# Designing a helical binder against prophage protein gp36

A lone tryptophan lies among the arginines and nonpolar side chains of a largely helical site on the Mu-like prophage protein gp36 from Akkermansia. Here a 75-residue minibinder is mutated against that site. All structures and effects on binding come from evaluating modelled interfaces, and none is measured.

Target sequence: MWEPLTEDVLNQVLNAGELASVTRDRAQVQPDPIPGILAETAATIRSRIASGGRTKLQGGPDCIPGELMAEAGAIVRYRVLVRFALAMTEERVGEWKHANEVLRELSSGSYVIADDASGKTPSPHYSGRPPRWGMSRHGGVM

Starting binder: MPLSLAEALAELAERLFALIEAIEDAQYGIYILRHYLKKHGKSEEAEEMYERLDRLKKEAQEIIRLADEIAAEAQ

In silico complex, binder last:
Amino acid sequence: MWEPLTEDVLNQVLNAGELASVTRDRAQVQPDPIPGILAETAATIRSRIASGGRTKLQGGPDCIPGELMAEAGAIVRYRVLVRFALAMTEERVGEWKHANEVLRELSSGSYVIADDASGKTPSPHYSGRPPRWGMSRHGGVM
Amino acid sequence: MPLSLAEALAELAERLFALIEAIEDAQYGIYILRHYLKKHGKSEEAEEMYERLDRLKKEAQEIIRLADEIAAEAQ
């Protein structure tokens, strides 16, 4: 199922302090960078899928496969933290790098999306990647 | 081996994706430098470096969008 990449992802990948900082600081920037970051991330993912040639794109330009929402979140978080100069951790940089590795697998055809609208049977080819990042976990310190 | 137009455009897009990743990695490097440069009174210079890379990234993204459109028309 394909879902729009919206600002709701920020609630999933940023803690409360980071959210408050982004909310305050984005109001002082013209143009607001958040819509652009979201649109660029969705477009990148959609182009990666199109380049792989295995799956037809679904939904509008903001829509991505729901199974890629964790990778999208890691990319959005990275871009937001860098754009607003918020604290970055090595773990979060690693998550961004891993997300980009997954996107390269989409382009190469090594990763086949489960909802293959092109009519190809999804490949069970998933090895060497930890898929558990897609699980919703908000155990952050408050 | 000769590539179709669509295949060549997909390879161009792949190279531009790699460029965008490198640009974003450089922006993170400027973020690290920005804290240091702020201590030395150079915050405006850090912002300028970031914005120049951001403009380059946006241009690369537009080229990818164009390549995808041309490839779709070739099909």

Initially, the binder's first helix sets Glu14, Glu21 and Glu24 against the target's Arg48, Arg104 and Arg79, while its Phe17, Tyr28 and Tyr31 supply aromatic packing. Its second helix reaches the target's Glu40, Val82 and Arg83. Each candidate mutates the binder and is compared with the working design, the best obtained so far.

## The polar flank and the loop

The first candidate changes glutamine 61 to asparagine, and predicted binding persists essentially unchanged. Glutamine only grazes the target's Glu40, Thr44 and Arg79, and the shorter amide just reaches Thr44. Some contacts shift elsewhere, including a lost salt bridge from binder Lys57 to target Glu40. The starting binder remains the working design.

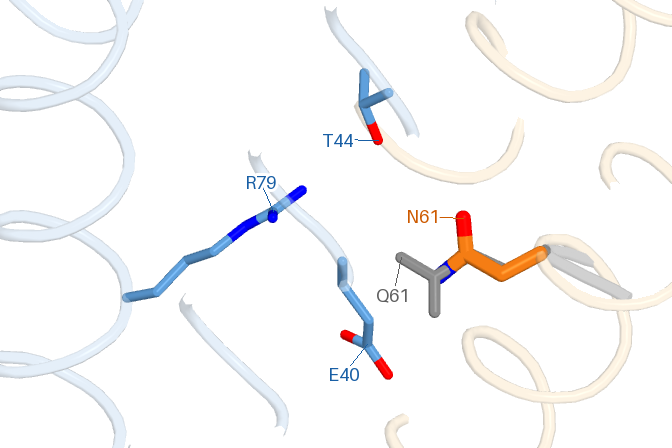
Glutamine 61 to asparagine near target Glu40, Thr44 and Arg79, with the old side chain gray, the new one orange and target residues blue. The close-ups each come from a single predicted structure, whose polar contacts are dashed; the text counts only contacts that most of the models share.

Combining glutamine 27 to valine, arginine 34 to tyrosine and glutamate 51 to arginine weakens predicted affinity. The original residues respectively brush the target's Val82, rest against Ala85 and pair with Arg83. The candidate cannot be placed reliably on the target, so its contacts cannot identify a cause, and it is set aside.

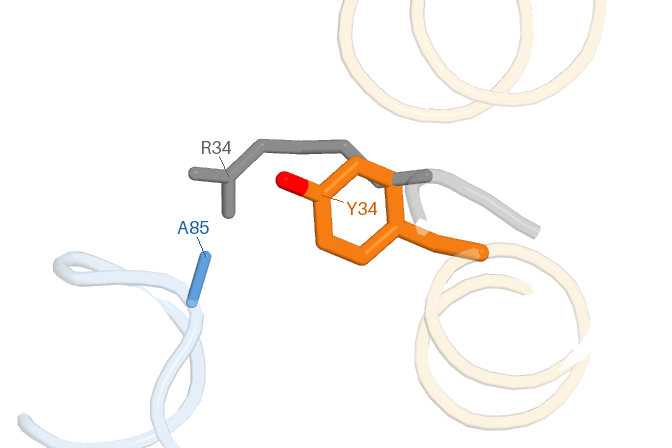
Arginine 34 to tyrosine, with target Ala85.

Glutamate 24 to asparagine, tyrosine 31 to arginine and glutamate 47 to valine together likely worsen binding, and are discarded. The glutamates had formed salt bridges to the target's Arg79 and Arg83, while the tyrosine lay against its loop and hydrogen-bonded to the Leu86 backbone. No dependable complex emerges, and any of these changes could be responsible.

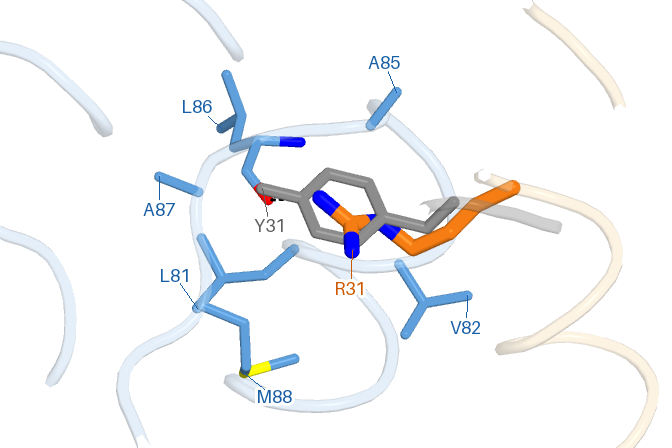
Tyrosine 31 to arginine, with target Leu81, Val82 and Ala85 through Met88.

With aspartate 68 to serine, predicted binding holds level. Aspartate merely skims the target's Ser47 and Ser51, and serine makes no lasting contact, so there seems little to lose. The working design stands.

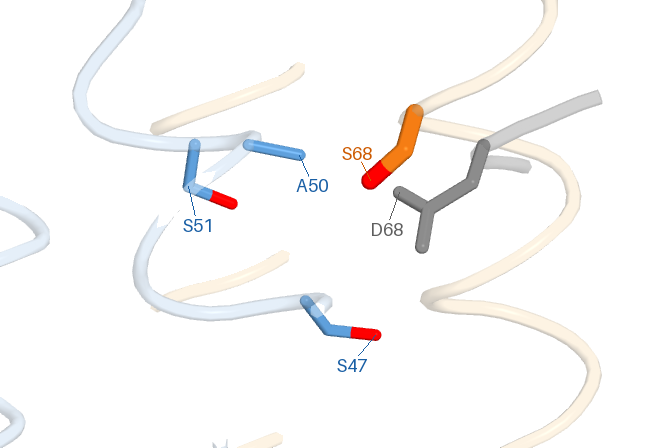
Aspartate 68 to serine, with target Ser47, Ala50 and Ser51.

## Around the target's Val82 and Arg83

Glutamine 27 to tyrosine leaves predicted affinity about as it is. In place of a faint contact with the target's Val82, the ring lies against Arg79 and hydrogen-bonds to it, and binder Asp54 also pairs with that arginine. Binder Tyr28, however, loses Val82. The added contacts bring no clear advantage, and the mutation is not retained.

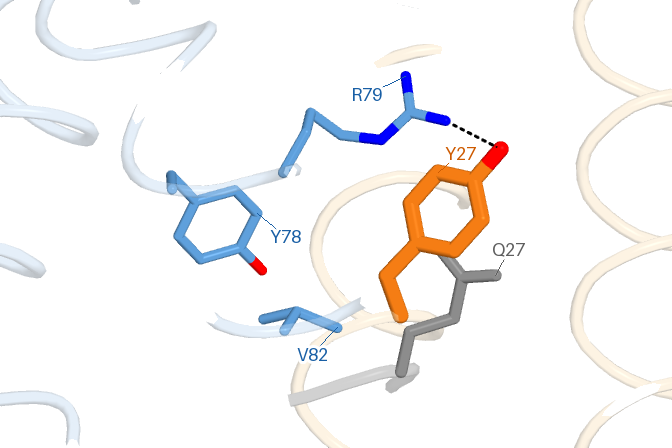
Glutamine 27 to tyrosine, with target Tyr78, Arg79 and Val82.

For glutamine 27 to glutamate, tyrosine 28 to leucine and lysine 58 to glutamine, the likely result is no change. Positions 27 and 58 stay marginal. Tyrosine had covered the target's Tyr78, Val82, Met88 and Val93, whereas leucine keeps only Met88. This smaller footprint appears tolerated in combination, though the candidate is not adopted.

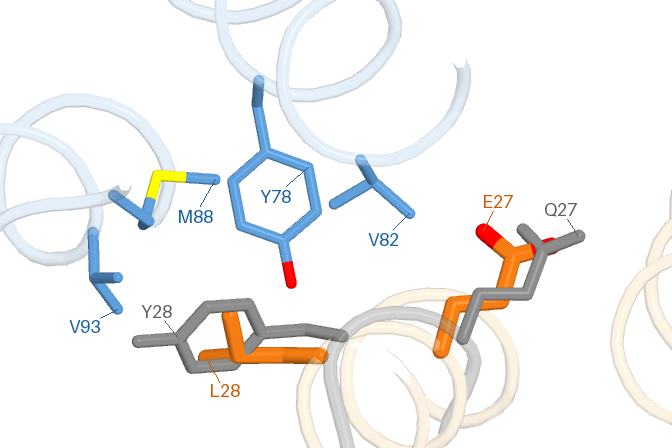
Tyrosine 28 to leucine and glutamine 27 to glutamate, with target Tyr78, Val82, Met88 and Val93.

Under glutamate 51 to arginine alone, modelled binding stays much the same. The salt bridge to the target's Arg83 disappears without replacement, suggesting that it is dispensable and that this mutation alone does not explain the earlier decline with valine 27 and tyrosine 34. Glutamate remains.

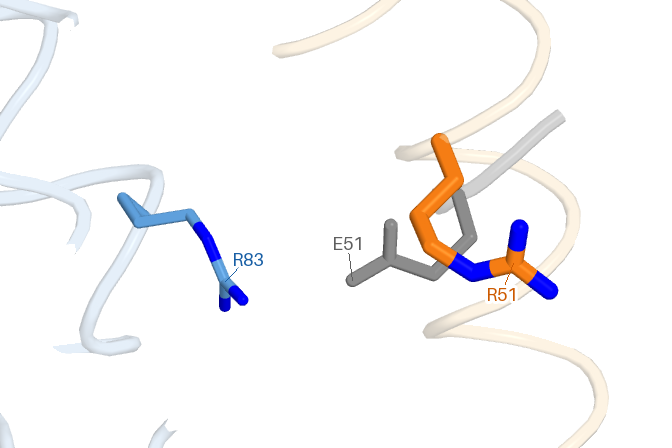
Glutamate 51 to arginine, with target Arg83.

## The arginine-rich face

Phenylalanine 17 to leucine, glutamate 24 to lysine and tyrosine 50 to threonine jointly lower predicted affinity. They remove a ring from the target's Ser47 and Arg48, an acid from Arg79, and another ring from Val82 and Arg83. The candidate's position is too uncertain to apportion the loss, and it is dropped.

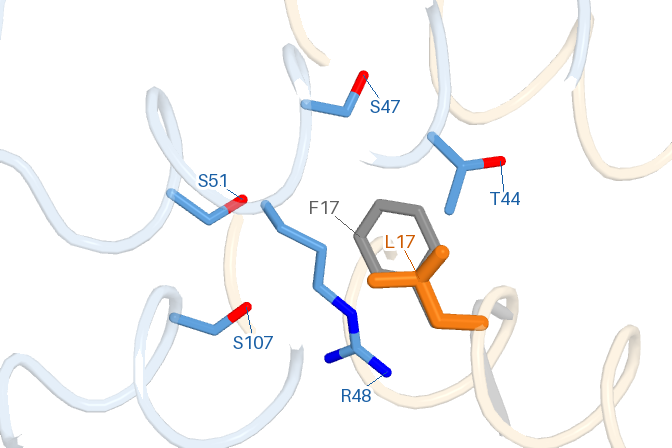
Phenylalanine 17 to leucine, laid onto the earlier design's pose, with target Thr44, Ser47, Arg48, Ser51 and Ser107.

Glutamate 24 to lysine by itself also likely worsens binding, and is discarded. Glutamate had a salt bridge with the target's Arg79 and a backbone hydrogen bond with Tyr78. Again no trustworthy arrangement is found, but a positive charge facing arginine is a plausible cause, and could suffice to explain the preceding result.

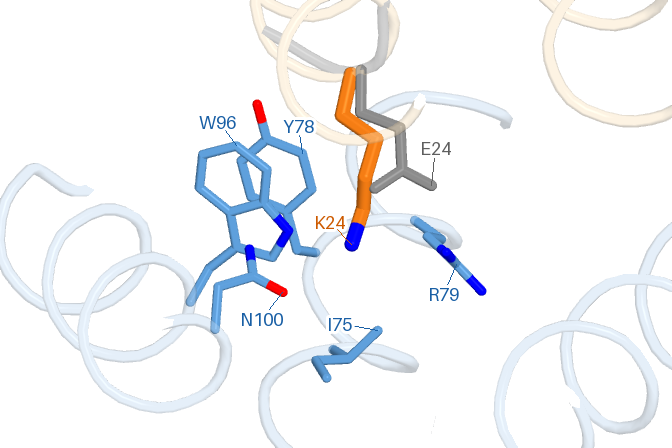
Glutamate 24 to lysine, laid onto the earlier design's pose, with target Ile75, Tyr78, Arg79, Trp96 and Asn100.

## From the serines to the nonpolar patch

With alanine 10 to lysine, tyrosine 28 to phenylalanine and glutamate 47 to tryptophan, predicted binding improves. Lysine reaches lightly toward the target's Ser51, Gly52, Ser107 and Ser108, where alanine had no steady partner. Phenylalanine keeps Tyr78 and Val93 from the nonpolar patch, and tryptophan trades a salt bridge with Arg83 for packing against it, as aromatic rings often do with arginine. Binder Glu14 loses its pairing with target Arg48. No mutation can be credited individually, and all three enter the working design.

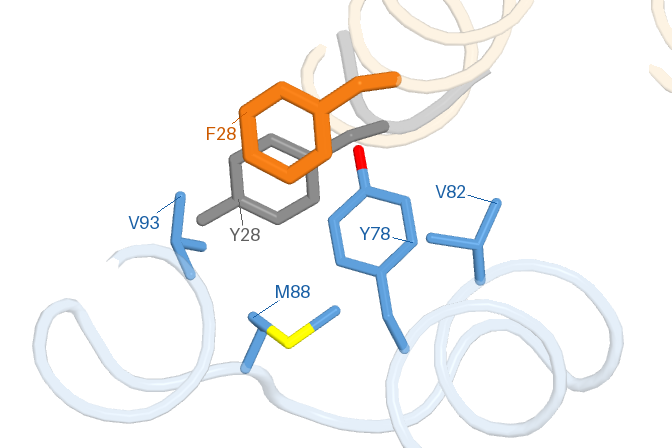
Tyrosine 28 to phenylalanine, with target Tyr78, Val82, Met88 and Val93.

Alanine 13 to lysine strengthens predicted affinity and is carried forward. Alanine scarcely reaches the target's Ser51, but lysine lies along Ser47 and hydrogen-bonds to its backbone and to both serines. A flexible chain ending in a hydrogen-bond donor seems well suited to these oxygens. Binder Glu14 also regains target Arg48 as binder Glu21 releases it.

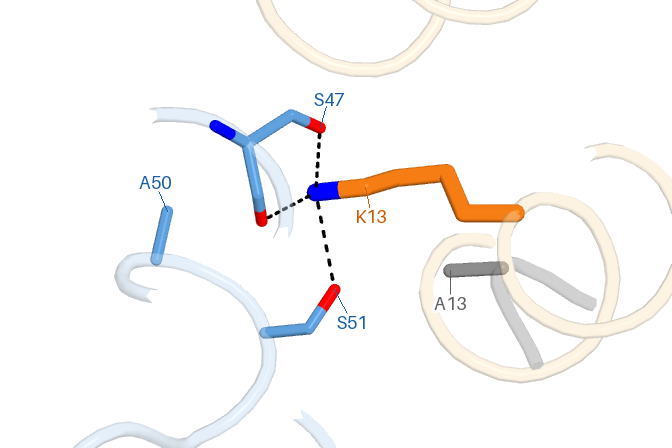
Alanine 13 to lysine, with target Ser47, Ala50 and Ser51.

Tyrosine 50 to leucine likely gives poorer binding. The ring spans the target's Val82 and Arg83, while leucine retains only a slight touch on Val82. The loss of a broad, flat surface is a reasonable explanation, and tyrosine stays.

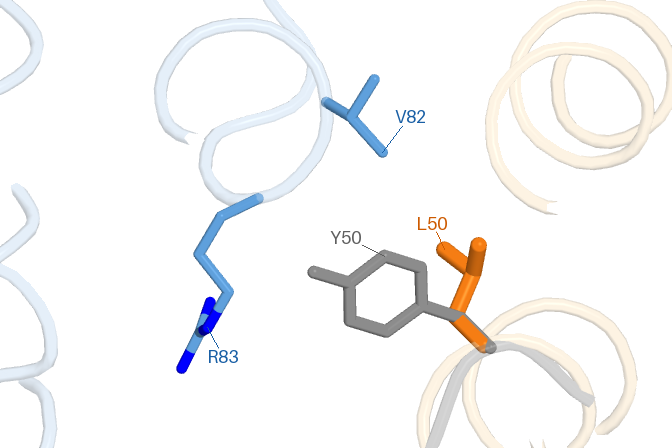
Tyrosine 50 to leucine, with target Val82 and Arg83.

On changing glutamate 24 to aspartate, modelled binding improves, and the candidate becomes the working design. The shorter acid gives up the backbone hydrogen bond with the target's Tyr78, preserves the salt bridge to Arg79 and now nestles against Trp96. Binder Tyr31 gains target Val82, and binder Gln61 hydrogen-bonds to target Thr44. Keeping the charge on a shorter chain may let the helices seat better.

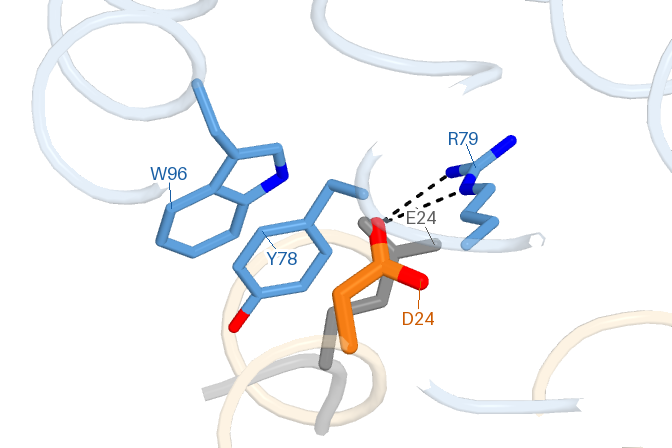
Glutamate 24 to aspartate, with target Tyr78, Arg79 and Trp96.

Lysine 13 to tyrosine sharply weakens predicted affinity and is rejected. The ring leans on the target's Ser51 but makes none of lysine's hydrogen bonds. Binder Glu14 also loses target Arg48 and Ser107, and binder Phe17 shifts from Thr44 toward Ser51, suggesting that the bulky ring disturbs its neighbours.

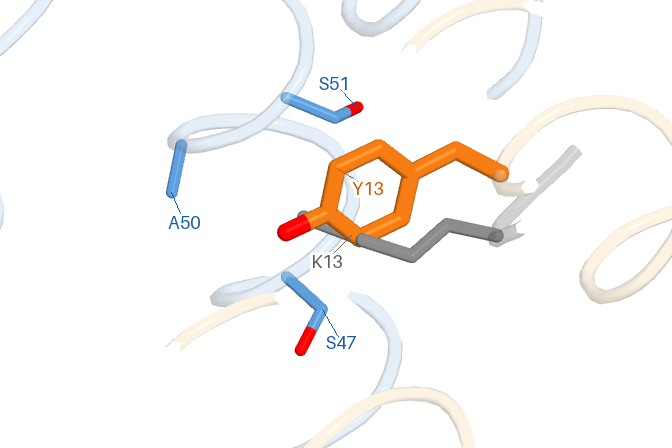
Lysine 13 to tyrosine, with target Ser47, Ala50 and Ser51.

Phenylalanine 28 to leucine likely makes no difference. Both residues here contact the target's Tyr78, Val82, Met88 and Val93, although binder Tyr31 loses Val82. The patch appears to accept aliphatic as well as aromatic side chains. Phenylalanine is kept.

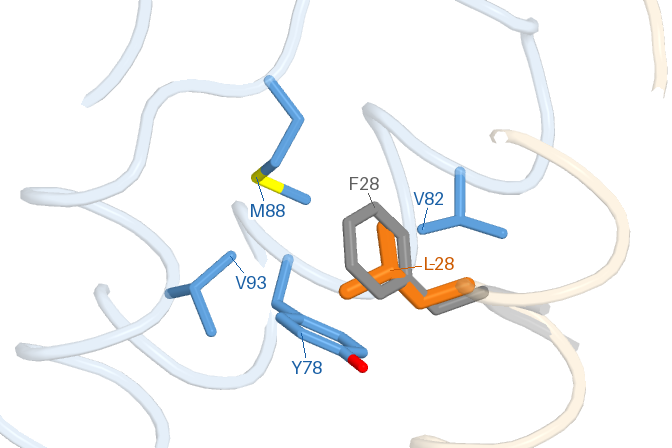
Phenylalanine 28 to leucine, with target Tyr78, Val82, Met88 and Val93.

## The margins of the interface

After glutamine 61 to threonine, predicted binding is about the same. Hydrogen bonds to the target's Thr44 and Glu40 backbone give way to simple packing against Glu40. As with asparagine earlier, the position seems permissive, and glutamine stays.

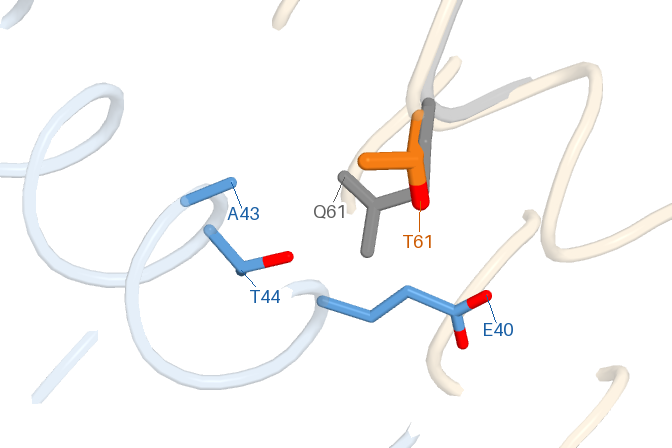
Glutamine 61 to threonine, with target Glu40, Ala43 and Thr44.

Glutamate 51 to aspartate leaves expected affinity as it is. In the working design this glutamate no longer engages the target steadily, and neither does aspartate. The mutation is not taken up.

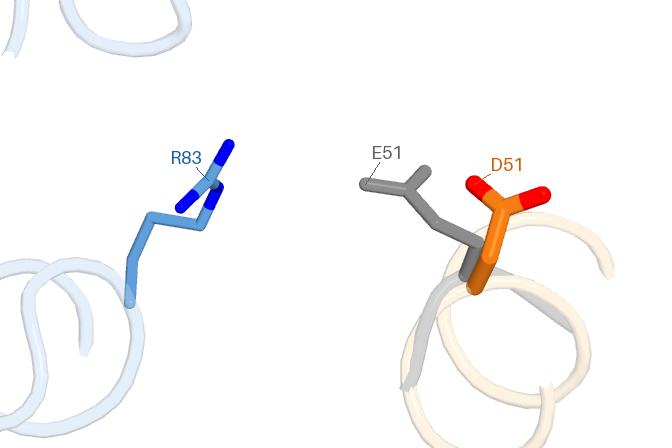
Glutamate 51 to aspartate, with target Arg83.

Glutamine 27 to methionine likely worsens binding and is not retained. Both side chains only brush the target's Val82, so the contacts do not explain the decline.

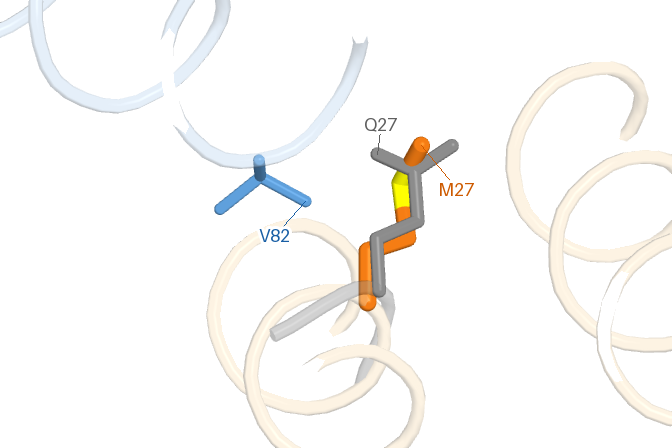
Glutamine 27 to methionine, with target Val82.

With lysine 13 to arginine, predicted binding deteriorates, and lysine remains. Arginine keeps the charge but, like tyrosine, rests against the target's Ser51 without the hydrogen bonds, while binder Phe17 again leaves target Thr44. The serines apparently suit lysine's compact tip better than a broad guanidinium group.

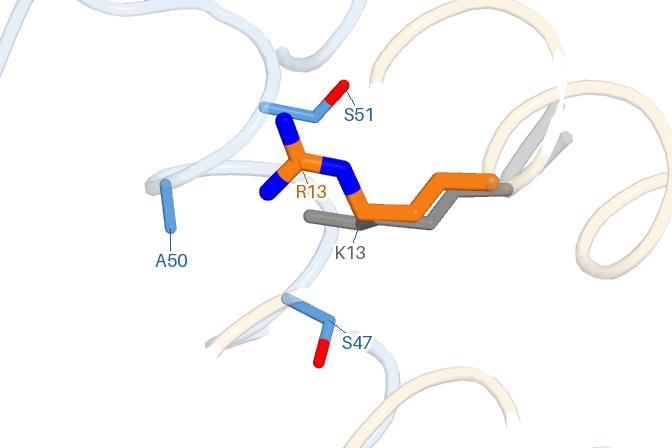
Lysine 13 to arginine, with target Ser47, Ala50 and Ser51.

## What the target asks of a binder

The best design carries alanine 10 to lysine, alanine 13 to lysine, glutamate 24 to aspartate, tyrosine 28 to phenylalanine and glutamate 47 to tryptophan. Its interface is modelled with confidence, and its predicted binding is far better than that of the starting binder.

Final binder: MPLSLAEALKELKERLFALIEAIDDAQFGIYILRHYLKKHGKSEEAWEMYERLDRLKKEAQEIIRLADEIAAEAQ

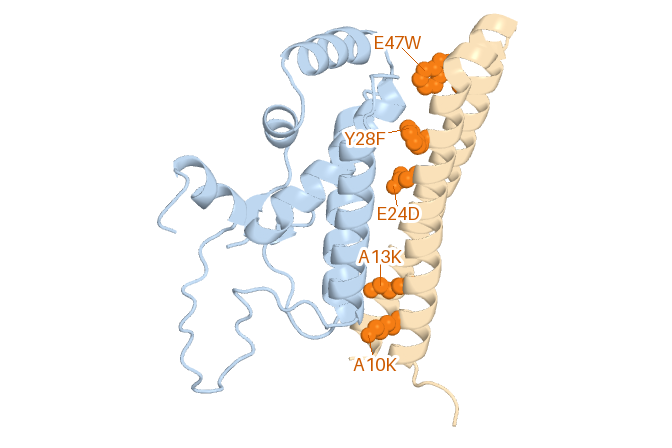
The final complex, with the target pale blue, the binder pale orange and side chains that differ from the start as orange spheres.

The predictions favor three binder features most clearly: lysine at 13 to hydrogen-bond with the target's Ser47 and Ser51, an acid at 24, preferably aspartate, beside Arg79 and Trp96, and tyrosine at 50 across Val82 and Arg83. At 28, phenylalanine and leucine serve about equally on the nonpolar patch.

The modelled interface also draws on binder Glu14 and Glu21 to pair with target arginines, Phe17 and Trp47 to lie against them, Tyr31 to hold the loop and Lys10 to reach Ser107, although none is tested alone. Binder positions 51, 61 and 68 tolerate the substitutions tried. The predictions advise against tyrosine or arginine at 13, lysine at 24, leucine at 50 and, for reasons that remain unclear, methionine at 27.